Side-chain edits in a nanobody directed at a Methanothrix KEOPS complex subunit

The surface that this nanobody covers on its target, a KEOPS complex subunit from Methanothrix, comprises a strand near the N-terminus, a neighbouring helix with a largely hydrophobic face, and a small acidic patch.

Target sequence: MIYVKLIFSGSDVQEISKALEPDNLPSMNVSVQDDELIIELRAERIGTVLSTVDDLLMNIKVAEEAIGSSEV

Starting nanobody sequence: QVQLQESGGGLVQAGGSLRLSCTTSGFTLSNYGLSWFRQAPGEEREFVGAIVGSKGRTDYADSVEGRFTISRDNAKNTFYLQMNSLKTEDTAVYYCARSPRRGIILTLPLLLDVWGQGTQVTVSS

Modelled complex:
């Protein structure tokens, strides 16, 4: 079992968390504390971890860009 | 060019304290997640703790929680690991590392993009 924690610090982490919800996996624990998005995941294989993290980083980027495009 | 350099390692008695420094160059320190890892002989590198964000949120491995503290000095391009109440099992080479993207900490060593060369910490009984 491989454990990984990802902590993202940025603006609008609540909105980013909501944008991620449709793609969240049962093996993930997602929370928000003090303007930080915390994602914990466990998987049996390193390949699953790498692909899941890659998808998370892309989805965070997309969410940030969507929020940024709506600001003045 | 991005660089990280650890210093401050050495020999210390159990129960003692030691402060490690990681001097950085080539990037804005406060923008990145910055981590400490350690590796004992024959073991894989393990996460010790990290600092991220403008408010300096820290996260620690359970084995060091309450004993180790991470801080940073943006003016000196340096972040630190203060180690208190040291135990013989804390003996390892300590590495500082940077996350591949701004604002993110990752606790799996394979995911980090820049590493220092390491500094030896030896805790004697």
């Amino acid at each position: 079992m491989i454990y990984v924690k990802l902590i993202f610090s940025g603006s609008d982490v609540q909105e980013i968390s909501k944008a991620l919800e449709p793609d969240n996996l049962p093996s993930m624990n997602v929370s928000v504390q003090d303007d930080e998005l915390i994602i914990e995941l466990r998987a049996e294989r390193i390949g699953t971890v790498l692909s899941t993290v890659d998808d998370l980083l892309m989805n965070i980027k997309v969410a940030e860009e969507a929020i940024g495009s709506s600001e003045v | 060019q991005v660089q990280l350099q650890e210093s401050g390692g050495g020999l210390v008695q159990a129960g003692g304290s030691l402060r490690l420094s990681c001097t950085t160059s080539g990037f804005t320190l406060s923008n990145y997640g910055l981590s400490w890892f350690r590796q004992a002989p024959g073991e894989e590198r393990e996460f010790v703790g990290a600092i991220v964000g403008s408010k300096g949120r820290t996260d620690y491995a359970d084995s060091v929680e309450g004993r180790f503290t991470i801080s940073r000095d943006n003016a000196k391009n340096t972040f630190y690991l203060q180690m208190n109440s040291l135990k013989t099992e804390d003996t390892a080479v300590y590495y500082c590392a940077r996350s591949p993207r701004r604002g993110i900490i990752l606790t799996l060593p394979l995911l980090l993009d820049v590493w220092g060369q390491g500094t030896q910490v030896t805790v004697s009984s």

All structures and effects described here are predictions from models, and none has been checked by experiment. Residues are numbered sequentially along each chain, without an antibody numbering scheme.

Initially, binder CDR3 residues G103, I105 and T107 form backbone hydrogen bonds with target S9, I7 and K5, respectively. Nearby CDR3 side chains rest against the strand and helix, while binder K55 and R57 in CDR2 form salt bridges with target D35 and E36. Each design is made from, and compared with, the best design so far.

Design 1 changes T to W at position 107, where threonine lies against target K5 and hydrogen bonds to its backbone. With tryptophan in place, predicted binding is weaker than for the starting design. No reliable pose emerges, but the large ring may be hard to fit beside the paired strands.

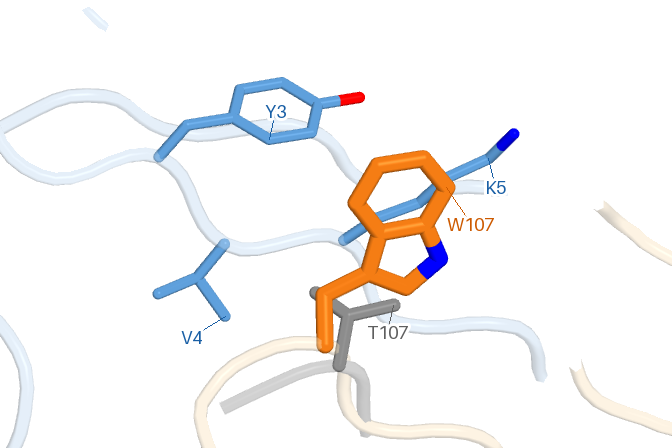
T to W at position 107, with the old side chain gray, the new one orange, and target Y3, V4 and K5 blue. In every panel, a dashed line is a polar contact in that particular model; the text counts only contacts that most of the models share.

Design 2 changes R to K at position 102, which has no persistent target contact. Predicted binding improves, and K102 is carried forward. Lysine makes no lasting contact either, so the contacts do not explain the gain.

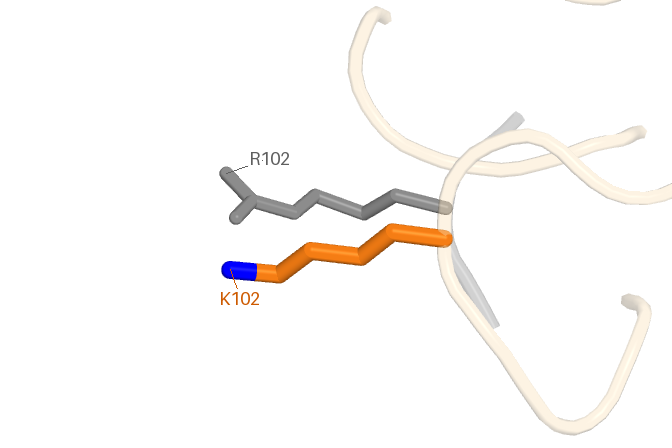
R to K at position 102, with no target residue near enough to draw.

Design 3 changes L to V at position 106, which rests on target L6. The prediction for this edit is a large loss of binding. Valine still meets L6, but binder R101 and I104 lose target L57, and binder L108 loses target I2. The shorter, beta-branched side chain may shift how the whole loop sits.

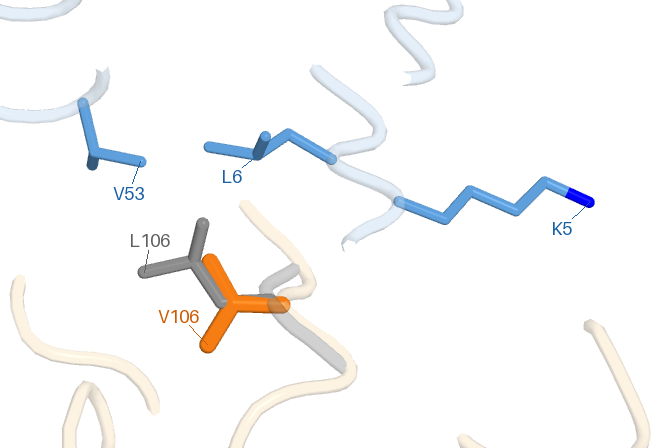
L to V at position 106, with target K5, L6 and V53.

Design 4 changes R to T at position 101, where arginine leans on L57 of the target helix. With threonine in place, modelled binding is weaker than for the best design so far. Threonine only grazes L57 and is probably too short to engage the helix.

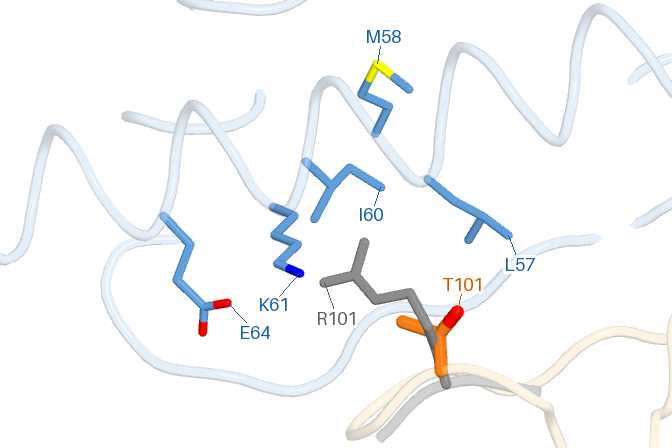
R to T at position 101, with target L57, I60 and K61.

Design 5 changes L to Y at position 111, which contacts V53 of the target helix. Predicted binding deteriorates. Tyrosine touches target L50, V53, D54 and L57 and hydrogen bonds to D54 and the L50 backbone. However, binder R101, I105 and L108 lose their packing against target L57, I7 and I2, respectively, suggesting that the ring displaces the rest of the loop.

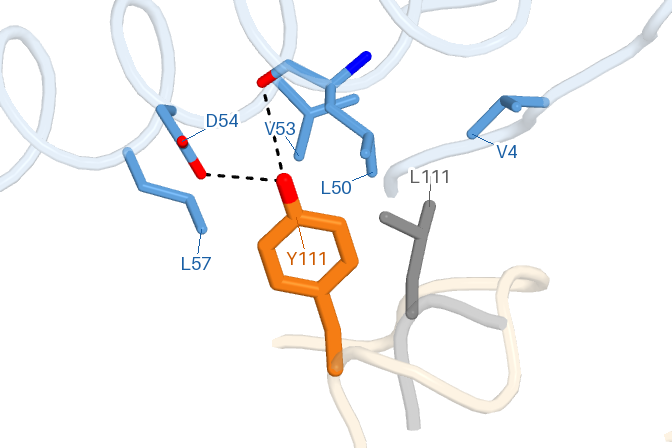
L to Y at position 111, with target L50, V53, D54 and L57.

Design 6 changes I to N at position 104 and L to V at position 108. The isoleucine sits among target L6, F8 and L57, and the leucine covers target I2 and V4. The computed result is a large loss of binding, with no dependable pose. A polar amide in a hydrophobic site and a shortened side chain could both be costly, but their effects are not separated.

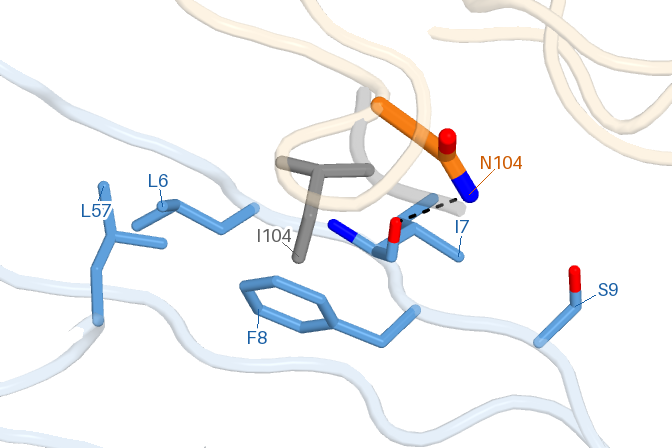
I to N at position 104, with target L6, F8 and L57.

Design 7 changes I to L at position 104, in the same site between target L6, F8 and L57. With leucine in place, binding is predicted to be far weaker. Leucine keeps L6 and F8 but misses L57, and binder L108 loses target I2, although binder R57 gains target D34. Because the two residues are isomers, the site appears to select for shape as well as hydrophobicity.

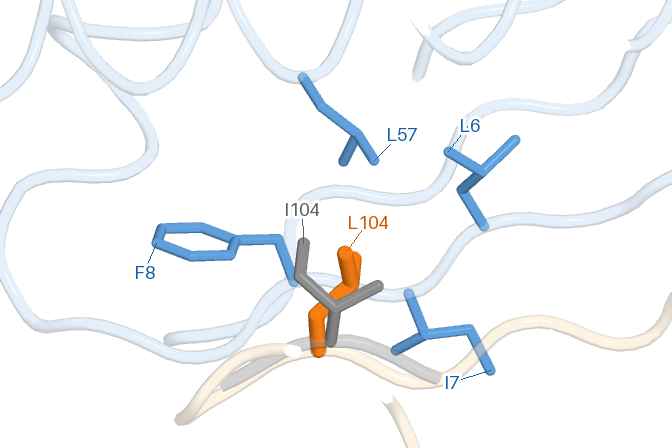
I to L at position 104, with target L6, F8 and L57.

Design 8 changes L to W at position 111, next to target V53. Modelled binding deteriorates sharply. Tryptophan reaches target L50, V53 and L57 and hydrogen bonds to D54, and binder D59 gains packing with target K5. Yet binder K55 loses its salt bridge, R101 loses target L57, and I104 loses target L6. As with tyrosine, bulk here seems to unseat other contacts.

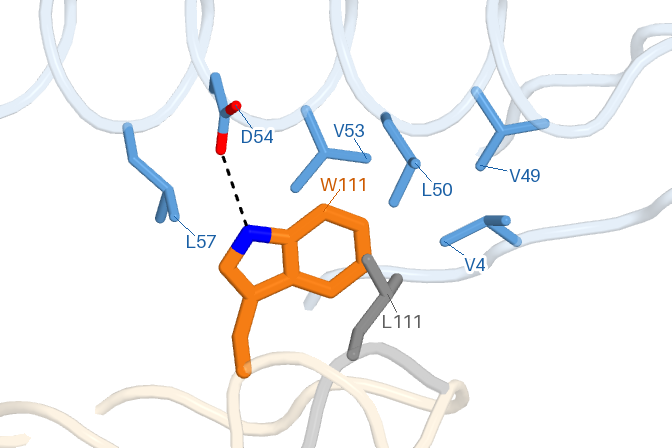
L to W at position 111, with target L50, V53, D54 and L57.

Design 9 changes L to E at position 110 and L to V at position 111, where the leucines contact target I46 and V53, respectively. The prediction for the pair is a large loss of binding. Glutamate only brushes target I46 and L50, and valine scarcely reaches L50 and V53. Added charge and reduced reach probably both suit this hydrophobic face poorly, though neither edit is tested alone.

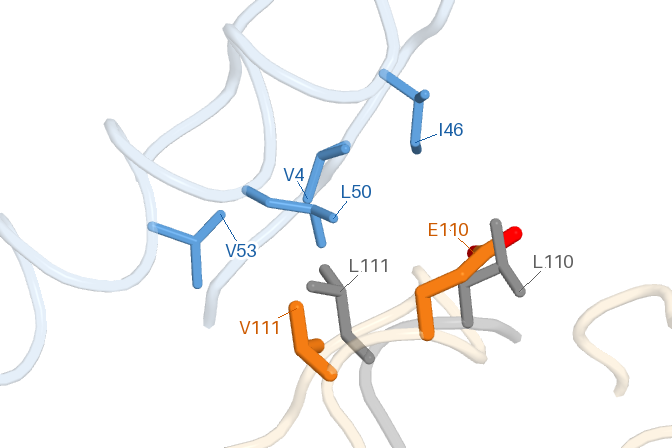
L to E at position 110 and L to V at position 111, with target I46, L50 and V53.

Design 10 changes G to N at position 103, whose backbone pairs with target S9. With asparagine in place, predicted binding is stronger, and N103 joins K102 in the best design so far. The backbone hydrogen bond persists and the new side chain lies against target F8, which may account for the gain.

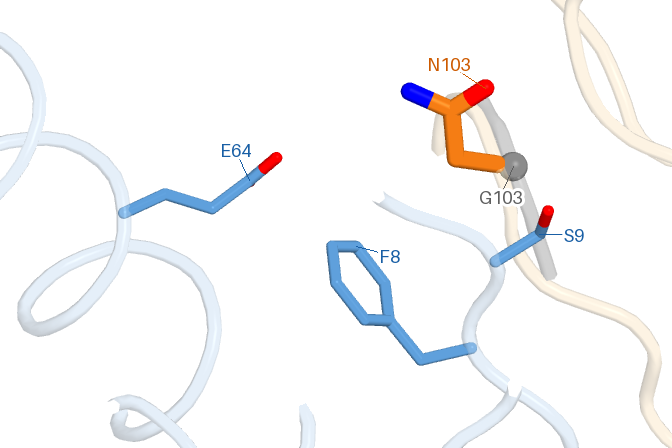
G to N at position 103, with target F8, S9 and E64.

Design 11 changes I to F at position 104 and I to P at position 105. The former contacts target L6, F8 and L57, while the latter touches target I7 and pairs with its backbone. Predicted binding deteriorates greatly, and the pose is uncertain. Proline lacks the amide hydrogen used in strand pairing and phenylalanine may crowd its site, so either could be responsible.

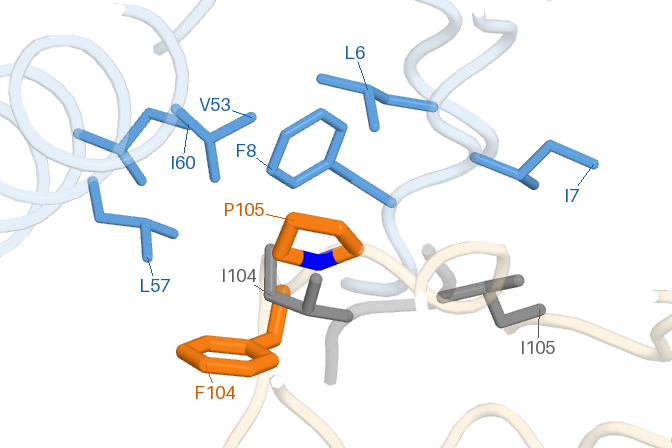
I to F at position 104 and I to P at position 105, with target L6, I7, F8 and L57.

Design 12 repeats L to Y at position 111, beside target V53, now with N103 present. The computed result is a loss of binding. Tyrosine makes the same contacts as before, while binder N103 trades packing with target F8 for S9, and binder L110 loses target I46. The ring again seems to disturb the surrounding loop.

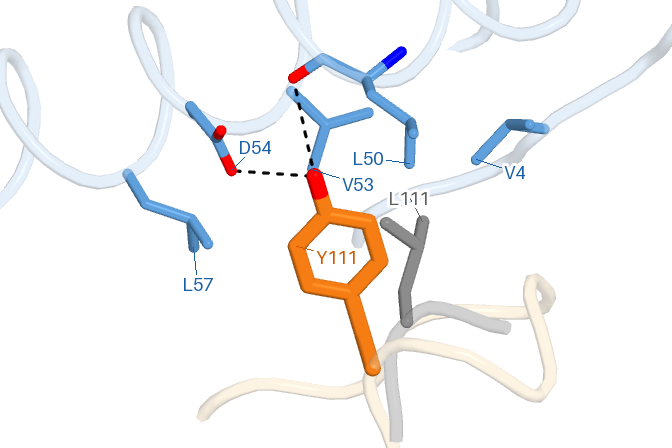
L to Y at position 111, with target L50, V53, D54 and L57.

Design 13 changes R to E at position 101, reversing the charge of a residue that touches target L57. With glutamate in place, predicted binding is about the same, and the edit is not kept. A salt bridge with target K61 replaces the L57 contact, plausibly an even exchange.

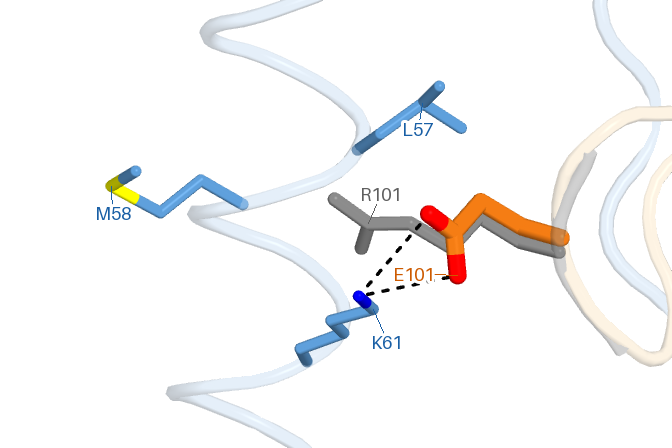
R to E at position 101, with target L57, M58 and K61.

Design 14 combines R to E at position 101 with I to V at position 105, where the old residues contact target L57 and I7, respectively. Modelled binding improves, and both edits are carried forward. Glutamate both touches L57 and forms a salt bridge with target K61, while valine preserves the packing and backbone bond with I7. Target L50 now meets binder L111 instead of L110. Since glutamate alone makes little difference, the valine probably contributes, either by itself or by letting the loop settle so that glutamate makes both contacts.

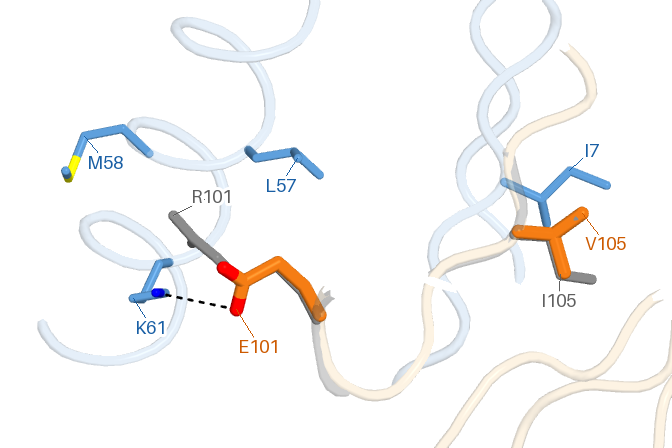
R to E at position 101 and I to V at position 105, with target I7, L57 and K61.

Design 15 changes S to A at position 99, which has no persistent target contact, and L to Y at position 111, which now touches target L50 and V53. The prediction is a large loss of binding. Alanine stays out of contact and tyrosine makes its earlier contacts, but binder E101 loses its salt bridge, N103 loses target F8, and L110 loses target I46. Both edits may alter the seating of the loop.

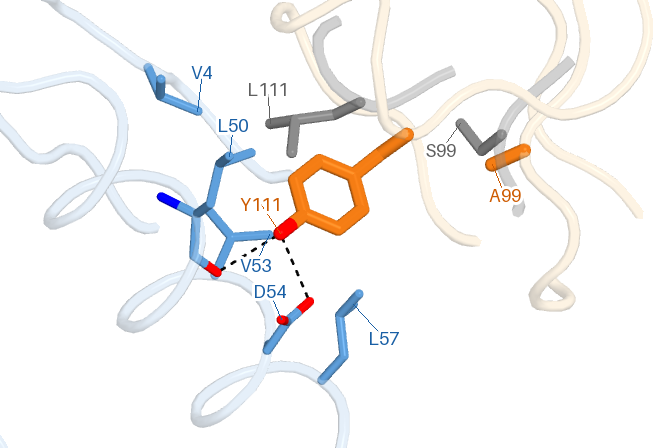
S to A at position 99 and L to Y at position 111, with target L50, V53, D54 and L57.

Design 16 changes only L to Y at position 111, against target L50 and V53. With tyrosine in place, predicted binding is weaker than for the best design so far. Tyrosine again hydrogen bonds to the helix, and binder L106 and L110 gain helix contacts. However, binder R57 loses a salt bridge with target D34, and binder E101 and V105 lose their packing with target L57 and I7. The loss is smaller than in design 15, suggesting that the alanine adds to the cost there.

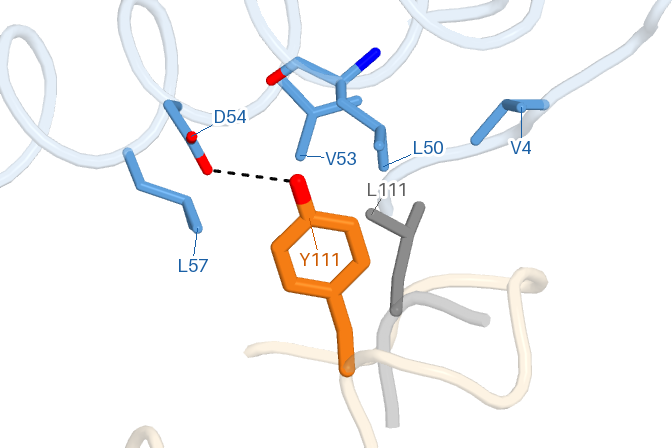
L to Y at position 111, with target L50, V53, D54 and L57.

The best design overall is design 14, which carries E101, K102, N103 and V105. It is predicted to bind far better than the starting nanobody, and its interface is modelled with confidence.

Final nanobody sequence: QVQLQESGGGLVQAGGSLRLSCTTSGFTLSNYGLSWFRQAPGEEREFVGAIVGSKGRTDYADSVEGRFTISRDNAKNTFYLQMNSLKTEDTAVYYCARSPEKNIVLTLPLLLDVWGQGTQVTVSS

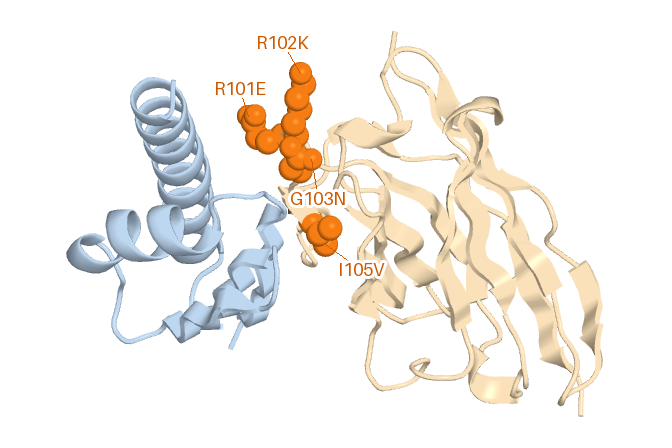
The final complex, with the target pale blue, the binder pale orange, and side chains that differ from the start as orange spheres.

Against this target, the predictions favor a CDR3 that pairs its backbone with the target strand through positions 103, 105 and 107, with asparagine, valine and threonine doing best among the residues tried. Aliphatic side chains carry the hydrophobic interface: isoleucine at 104 between strand and helix, leucines at 106 and 108 on the strand, and leucines at 110 and 111 on the helix. Position 101 favors a side chain that can reach target L57 or pair with K61. Lysine at 102 helps for reasons that remain unclear. The unedited CDR2 supplies salt bridges to target K5, D34 and D35.

The predictions disfavor tryptophan at 107, threonine at 101, and even conservative replacements at 104 and 106. Proline at 105, glutamate at 110 and valine at 108 or 111 are suspect, although each appears only in a paired edit. Tyrosine and tryptophan at 111 are consistently disfavored, apparently because the contacts they add come at the expense of others across the interface.